Target, human mitochondrial ubiquinone biosynthesis protein COQ4 homolog (COQ4): SDGAGPLYSHHLPTSPLQKGLLAAGSAAMALYNPYRHDMVAVLGETTGHRTLKVLRDQMRRDPEGAQILQERPRISTSTLDLGKLQSLPEGSLGREYLRFLDVNRVSPDTRAPTRFVDDEELAYVIQRYREVHDMLHTLLGMPTNILGEIVVKWFEAVQTGLPMCILGAFFGPIRLGAQSLQVLVSELIPWAVQNGRRAPCVLNLYYERRWEQSLRALREELGITAPPMHVQGLA

Starting antibody Fv: VH: QVQLVQSGAEVKKPGASVKVSCKASGYTFTDYYMHWVRQAPGQGLEWMGRINPNTGGTKYAQNFQDRVTMTRDTSISTAYMELSRLRSDDTAVYYCAREGKTNPWWGYFDYWGQGTTVTVSS VL: DIVMSQSPSSLSASVGDRVTITCKSSQSVLYSRNNKNYLAWYQQKPGKSPKLLIYWASTRESGVPDRFSGSGSGTDFTLTISSLQPEDFATYYCQQHYSYYTFGQGTKLEIK

Backbone model:
């Protein structure tokens, strides 16, 4: 990038034509190989501008969401005290998040930095969404297998309206076998959509201040119901 | 068991700066926001700002924005409030106060320091 | 900013009296997500730091006597002391924490 002072770390300014090409290319690559998380990130960054503005504006109106926007918390290996999370009671958000990371062998540091959003605050919003995605797995009780990811994408599509979530929700199922697809359509999608509509915006949750909160109590606060079945072992 | 102990009284001249300390004990210092509230003689309570001791991030009340600096030292569990360009109407008792946390987030103050009297006179 | 107004500004009462202090906010402090009113009450005796009495408009802090109660919702709130004791003569403040932090101007409760 030039030396004109980037809007934020890693920002790559792009023209509208460049954004269109990046969006089209990243969509094609993400549909071809959904494990190209870098392409999903490019798609979200190049297509999400209006949706990110809506999300940011509603965060500003929420007392907790406004605090998140002001303080800009990050979820990463450098910001998490994993020892503290381990010391929390069973069933707390922090302990269950740590269990999710351990069981699924994932790290909070696996996300690429935001590059193609031309507004510093909106770049934080999409970065925050990526960092809290694993919390949504924890909240919804969904594993990281293909079926679980699709269910979370349906919830996220309803909650956020982000084009990358809508794409994942609609086209992710083509990778499923017939039995998993039937369960998804008849049971899991209706559940995910109902909870996505009922729950307040989950970007307004300051998870870093809620580690000790009972996960059950948090689900009750949000109106999130138990999934209709265990998804582990399907797909 | 939770205790907030503040530094002693200060007498300052107009134009000077004052730095008040607040040492926390009996809880995990970095888990709770620390606030500063002042009270001029015979007056009510006035919120000055807050610090997140974990990150060092701050938010200041608008009328103090250009004169106040809040910091902390996590190694000794101590928060600091520095007020510069003092005026006679800055004469007040300055309190530190911990933000409560019985549910994930709230903004009421469950424990207060004993207060530090700052007198600004020529 | 949410402005908090208390009334009365001062009040004289005798031991055993029932006392009511009101607090009004310029905007609702009811947070619809958890259905909580983000309003707290504090007691401050002369020469002492404030002490939390009530949070979420009606929940007593641990160690606060039963004679203290809070009520109200949205913009209108009341602190009630059902039977005054000698130690209750103090200044009382309401405080909202829905949008940052503002205090009422205080209500001084004096012995009659």
């Amino acid at each position: 990038s030039d030396g004109a002072g980037p809007l934020y770390s890693h920002h790559l300014p792009t023209s509208p034509l460049q954004k269109g090409l990046l969006a089209a290319g990243s969509a094609a690559m993400a549909l071809y190989n959904p494990y190209r998380h870098d392409m999903v990130a490019v798609l979200g960054e190049t297509t999400g501008h209006r949706t990110l503005k809506v999300l940011r504006d509603q965060m500003r109106r929420d007392p907790e969401g406004a605090q998140i926007l002001q303080e800009r918390p990050r979820i990463s290996t450098s910001t998490l005290d994993l020892g503290k999370l381990q010391s929390l009671p069973e069933g707390s958000l922090g302990r269950e998040y740590l269990r999710f990371l351990d069981v699924n062998r994932v790290s909070p540091d696996t996300r690429a930095p935001t590059r193609f959003v031309d507004d510093e605050e909106l770049a934080y919003v999409i970065q925050r969404y990526r960092e809290v995605h694993d919390m949504l797995h924890t909240l919804l009780g969904m594993p990281t297998n293909i079926l679980g990811e699709i269910v979370v994408k349906w919830f996220e599509a309803v909650q956020t309206g982000l084009p990358m979530c809508i794409l994942g929700a609609f086209f992710g199922p083509i990778r499923l076998g017939a039995q998993s697809l039937q369960v998804l359509v008849s049971e899991l999608i209706p559940w995910a959509v109902q909870n996505g509509r009922r729950a307040p915006c989950v970007l307004n949750l300051y998870y870093e201040r809620r580690w000790e909160q009972s996960l059950r109590a948090l689900r009750e606060e949000l109106g999130i119901t138990a999934p209709p079945m265990h998804v582990q072992g399907l797909a | 068991q939770v205790q907030l102990v503040q530094s002693g009284a200060e007498v300052k001249k107009p134009g000077a700066s004052v730095k008040v300390s607040c040492k926390a004990s009996g809880y995990t210092f970095t888990d709770y926001y620390m606030h500063w509230v002042r009270q001029a003689p015979g007056q009510g309570l006035e919120w000055m700002g807050r610090i997140n001791p974990n990150t060092g991030g701050t938010k200041y009340a608008q009328n103090f924005q250009d004169r106040v600096t809040m910091t902390r030292d996590t190694s000794i569990s101590t928060a600091y409030m520095e007020l510069s360009r003092l005026r006679s109407d800055d004469t007040a008792v300055y309190y530190c106060a911990r933000e409560g946390k019985t549910n994930p987030w709230w903004g009421y103050f469950d424990y207060w320091g004993q207060g530090t009297t700052v007198t600004v006179s020529s | 900013d949410i402005v908090m107004s208390q009334s009365p500004s001062s009040l004289s009462a005798s031991v055993g009296d029932r006392v009511t202090i009101t607090c009004k906010s310029s905007q609702s402090v009811l947070y619809s997500r958890n259905n909580k009113n983000y309003l707290a009450w504090y007691q401050q005796k002369p020469g002492k730091s404030p002490k939390l009495l009530i949070y979420w408009a009606s929940t007593r802090e641990s160690g606060v006597p039963d004679r203290f109660s809070g009520s109200g919702s949205g913009t209108d709130f009341t602190l009630t002391i059902s039977s005054l004791q000698p130690e209750d003569f103090a200044t009382y403040y309401c405080q909202q924490h829905y949008s940052y932090y503002t205090f009422g101007q205080g209500t001084k409760l004096e012995i009659k």

Numbering runs sequentially along each chain, and antibody residues are marked VH or VL. Every structure and binding outcome here comes from computation rather than experiment.

The site has two main parts. Along the mostly helical stretch from target Asp62 to Glu71, VL Tyr31 and Tyr98 rest against target Pro63, while VH Tyr33 and Arg50 engage target Glu71. Nearby, CDR-H3 meets target Arg209 and the loop residues Arg210, Glu212 and Gln213. Each step is compared with the baseline, the best design so far.

Relative to the baseline, would VH W105F, in CDR-H3, be expected to raise or lower binding?

Result: Lower it, most likely. VH Trp105 lies against target Glu64, whereas the phenylalanine variant cannot be placed reliably. Keeping an aromatic ring is apparently not enough, and the mutation is dropped.

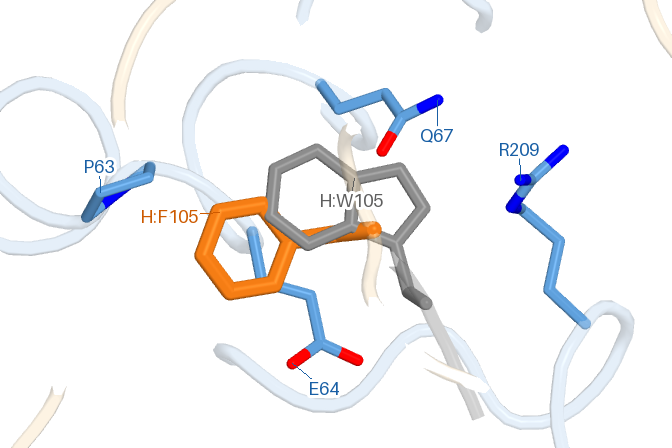
VH W105F near target Glu64 and Arg209, with the old side chain gray, the new one orange and target residues blue. Only one of the repeated predictions is pictured each time, with dashes for its possible hydrogen bonds; the description keeps to bonds found in a majority of the models.

What is your verdict on VH W105M: a help, a hindrance, or neither?

Result: Neither, as predicted binding goes. The flexible methionine keeps the contact with target Glu64, reaches Gln67, Tyr206 and Arg209, and hydrogen bonds to Arg209 through its backbone. VL Tyr31, however, loses its packing against target Pro63. The gains and losses may cancel, and the baseline stands.

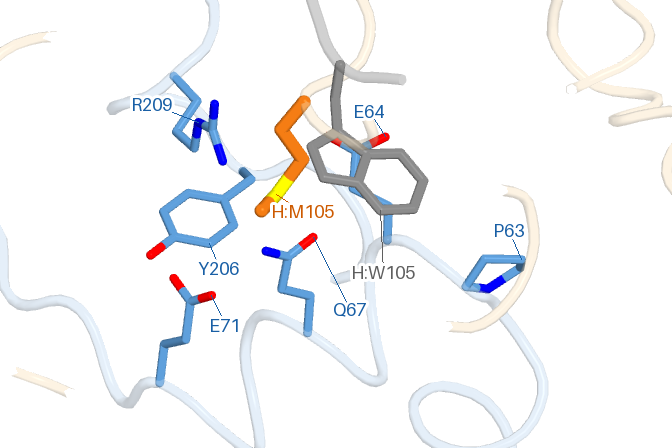
VH W105M among target Glu64, Gln67, Tyr206 and Arg209.

Is VH W105Y likely to be harmful to binding?

Result: No, it is predicted to be highly beneficial. The residue trades packing against target Glu64 for a hydrogen bond to Glu221, and neighbouring VH Trp106 gains one to target Gln67. Tyrosine differs from phenylalanine only by a hydroxyl, a good donor for a carboxylate, so that group probably explains their different fates. VH W105Y enters the baseline.

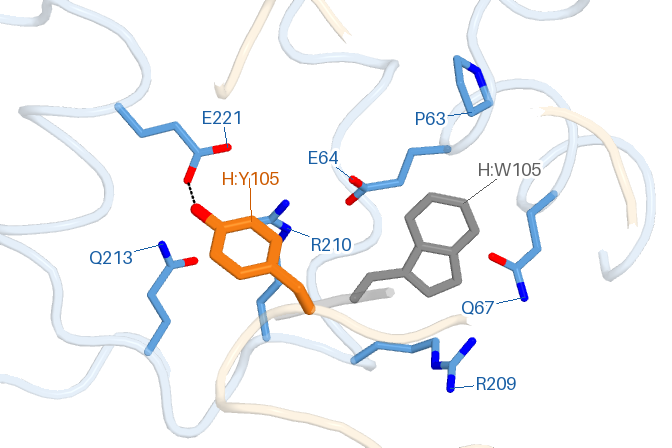
VH W105Y with target Glu64, Gln67 and Glu221.

Would VL Y98L and Y100M, made together in CDR-L3, be expected to raise or lower binding?

Result: Lower it sharply, most likely. In the baseline, VL Tyr98 sits against target Pro63 and VL Tyr100 only grazes target Gln70. The variant has no dependable modelled arrangement. Aromatic rings pack well against proline, so losing that pairing may matter, but neither mutation is tested alone. Both tyrosines stay.

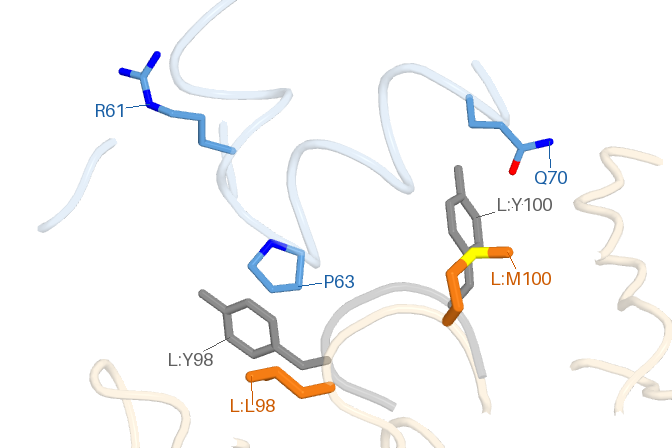
VL Y98L and Y100M beside target Arg61, Pro63 and Gln70.

Would you call VH Y105T a help, a hindrance, or neither?

Result: A large hindrance, by prediction. VH Tyr105 hydrogen bonds to target Glu221, and with threonine the binding geometry becomes uncertain. Threonine also has a hydroxyl, but probably holds it too close to the backbone to span the gap. Tyrosine remains.

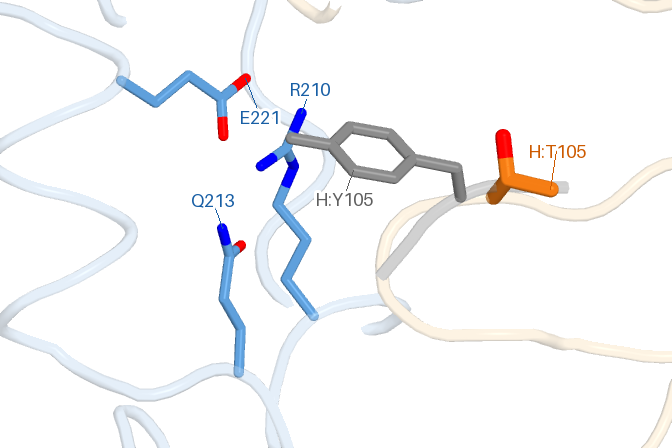
VH Y105T with target Arg210, Gln213 and Glu221.

Is VH D31Y, in CDR-H1, likely to be harmful?

Result: Yes, it is predicted to be very harmful, and it is set aside. VH Asp31 forms a salt bridge with target Lys84, which neutral tyrosine cannot replace. The lost charge or the added bulk could be responsible, but the variant's model is too uncertain to say.

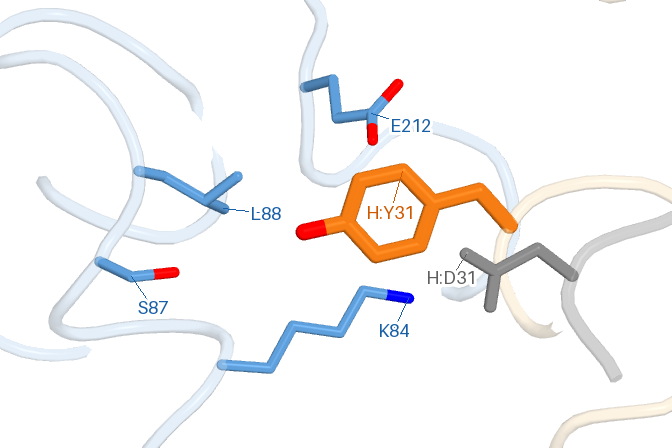
VH D31Y near target Lys84, Ser87 and Leu88.

Should VH N103L in CDR-H3, together with VL R33Y in CDR-L1, raise or lower binding?

Result: Lower it greatly, according to the prediction. VH Asn103 hydrogen bonds to the backbone of target Glu212 and Gln213. VL Arg33 forms salt bridges with target Glu64 and Glu221 and hydrogen bonds to the backbone of Asn204. Leucine has no polar side chain and tyrosine no charge, and no trustworthy complex emerges. Either loss could explain the drop, and neither mutation is kept.

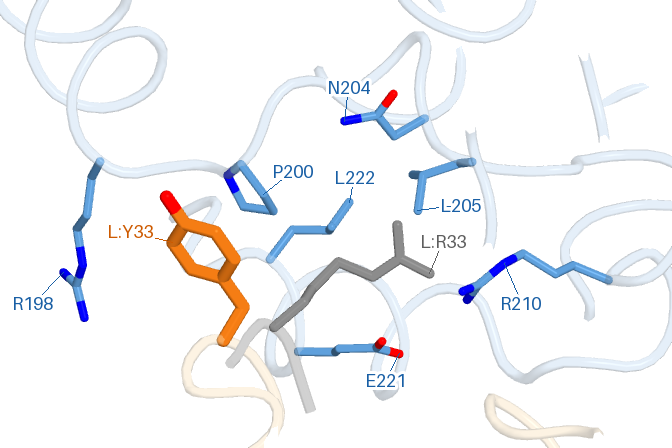
VL R33Y among target Pro200, Asn204, Leu205 and Glu221.

What is your verdict on VH P104Y in CDR-H3 with VL Y100W in CDR-L3: a help, a hindrance, or neither?

Result: A predicted help. VH Pro104 touches target Gln213, while tyrosine spreads across Arg210, Glu212 and Gln213. Where VL Tyr100 only skims target Gln70, the larger tryptophan lies against both Gln67 and Gln70. Broader packing plausibly outweighs the losses, which include the salt bridge from VH Asp31 to target Lys84. The credit belongs to the pair, and both join the baseline.

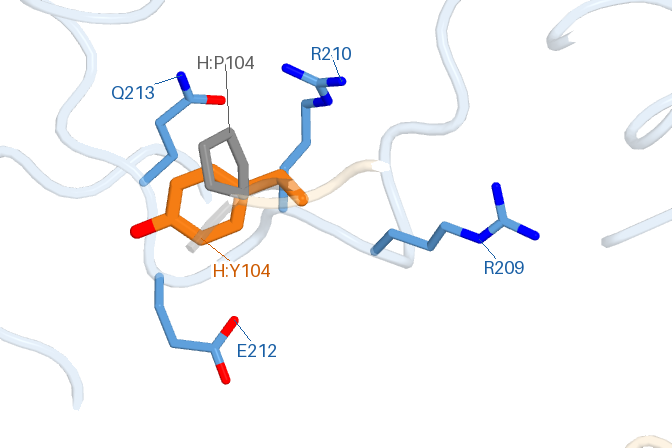
VH P104Y with target Arg209, Arg210, Glu212 and Gln213.

Is VL R33N likely to harm binding?

Result: Yes, though the predicted harm is slight. In this baseline VL Arg33 forms salt bridges with target Asp62 and Glu64 and also contacts Pro200, Asn204 and Leu205. The shorter, neutral asparagine keeps only Pro200. New hydrogen bonds elsewhere, including one from VH Asn52 to target Glu71, may cushion the loss. Arginine stays.

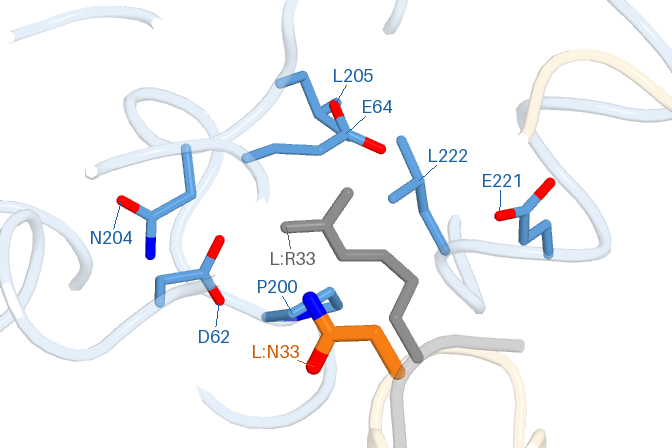
VL R33N near target Asp62, Glu64, Pro200 and Asn204.

Would VH R50L, in CDR-H2, be expected to raise or lower binding?

Result: Lower it, most likely. VH Arg50 forms a salt bridge with target Glu71 but also sits near the positive charge of target Arg209. Leucine removes that repulsion, yet makes no lasting contact with the target. Taking a polar partner from Glu71 seems to cost more than the relief is worth, so the baseline holds.

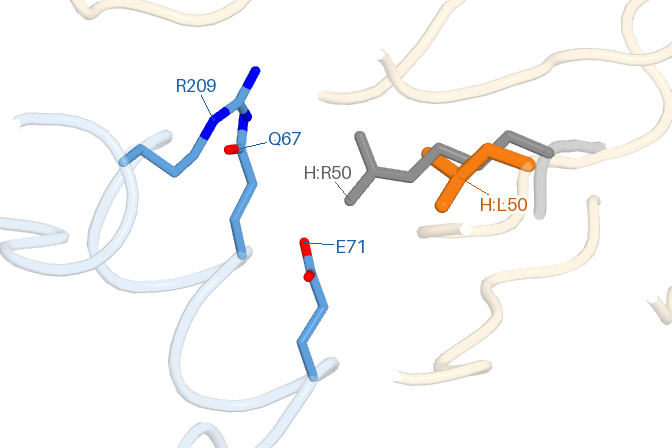
VH R50L beside target Gln67, Glu71 and Arg209.

And VH R50Y: a help, a hindrance, or neither?

Result: A help, the prediction says. Tyrosine replaces the salt bridge with a hydrogen bond and packing against target Glu71, and brings no positive charge near Arg209. VH Asn52 also gains a hydrogen bond to target Glu71, and VH Glu99 a salt bridge with target Arg209. Set beside leucine, this suggests that removing the charge pays when the glutamate stays engaged. VH R50Y is carried forward.

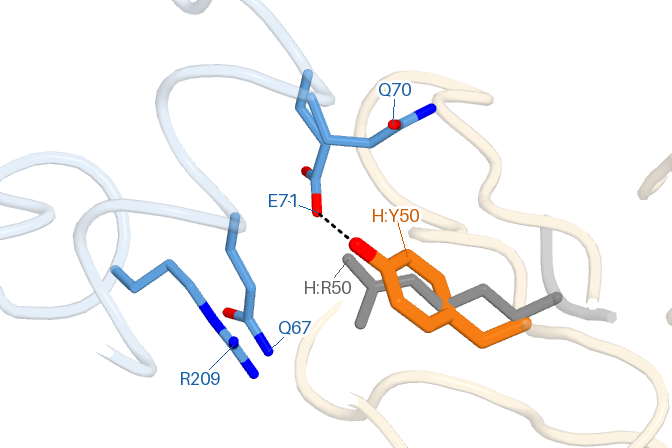
VH R50Y with target Gln67, Gln70, Glu71 and Arg209.

Is VH W106S, in CDR-H3, likely to be harmful?

Result: Yes, predicted binding falls. VH Trp106 packs against target Glu64 and Arg209 and hydrogen bonds to Gln67, while serine scarcely reaches Arg209. The salt bridge from VH Glu99 to that arginine also disappears. The large indole probably fills space that serine leaves empty, and tryptophan is retained.

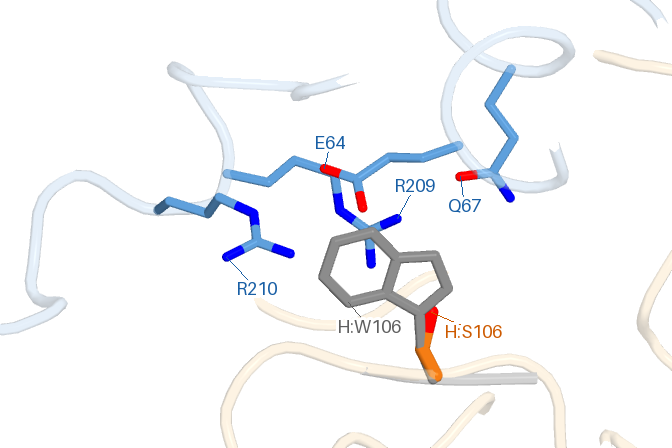
VH W106S among target Glu64, Gln67 and Arg209.

Relative to the baseline, would VH Y104I raise or lower binding?

Result: Neither; predicted binding is about unchanged. Isoleucine still covers target Arg210, Glu212 and Gln213, although its backbone no longer hydrogen bonds to Arg210. Elsewhere, VH Asp31 and Lys101 gain salt bridges with target Lys84 and Glu212, respectively. An aromatic ring appears unnecessary here, but without a clear gain the baseline keeps tyrosine.

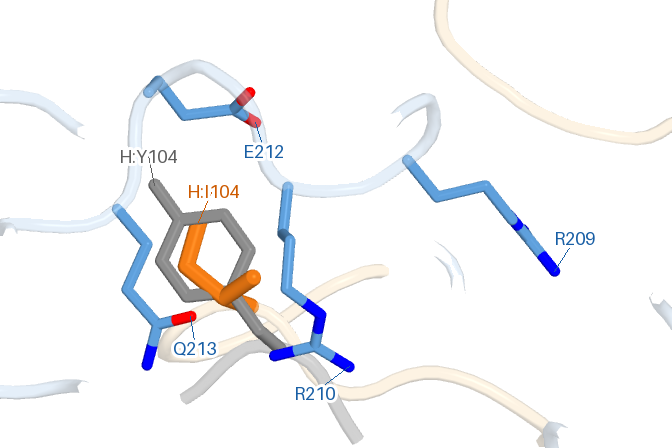
VH Y104I beside target Arg210, Glu212 and Gln213.

How would you judge VH Y104T: a help, a hindrance, or neither?

Result: Neither, really, in the prediction. Threonine preserves tyrosine's packing partners and its backbone hydrogen bond to target Arg210, and adds a hydrogen bond to Gln213. The salt bridges seen with isoleucine appear too. The contacts do not explain why these additions bring no clear benefit, and tyrosine stays.

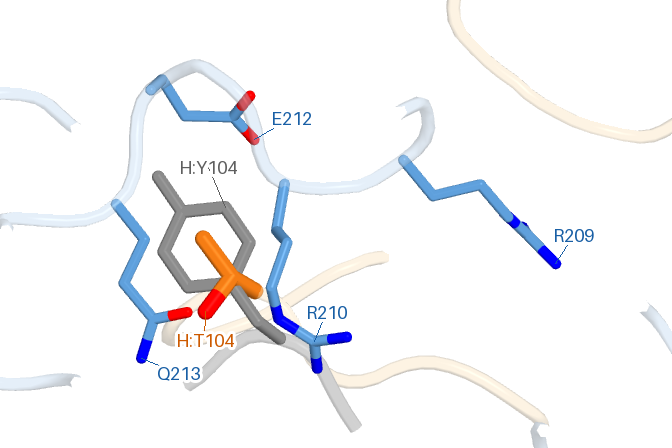
VH Y104T with target Arg210, Glu212 and Gln213.

The best design overall carries VH R50Y, P104Y and W105Y with VL Y100W, and is predicted to bind far better than the start.

Its sequence: VH: QVQLVQSGAEVKKPGASVKVSCKASGYTFTDYYMHWVRQAPGQGLEWMGYINPNTGGTKYAQNFQDRVTMTRDTSISTAYMELSRLRSDDTAVYYCAREGKTNYYWGYFDYWGQGTTVTVSS VL: DIVMSQSPSSLSASVGDRVTITCKSSQSVLYSRNNKNYLAWYQQKPGKSPKLLIYWASTRESGVPDRFSGSGSGTDFTLTISSLQPEDFATYYCQQHYSWYTFGQGTKLEIK

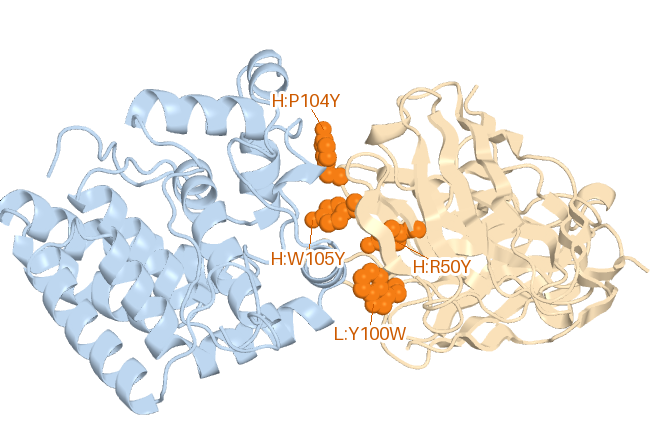
The whole final complex, with the target pale blue, the antibody pale orange and side chains that differ from the start as orange spheres.

Against this target, the predictions favor tyrosines that reach glutamates: VH Tyr105 for target Glu221 and VH Tyr50 for target Glu71. They also favor broad aromatic packing along the helix, with VH Trp106 at target Glu64 and Gln67. VL Tyr98 at target Pro63 and VL Trp100 at target Gln67 and Gln70 fit that pattern, although their evidence comes from paired mutations. VL position 33 modestly prefers arginine to asparagine beside the acidic patch around target Glu64. VH position 104 is permissive, with tyrosine, isoleucine and threonine covering the target loop about equally well.

The predictions disfavor phenylalanine or threonine at VH 105, leucine at VH 50, serine at VH 106 and tyrosine at VH 31, as well as the pairs VL Y98L with Y100M and VH N103L with VL R33Y. Extra contacts alone do not ensure better predicted binding, and the clearest gains come where a side chain has both the reach and the polar group to meet its partner.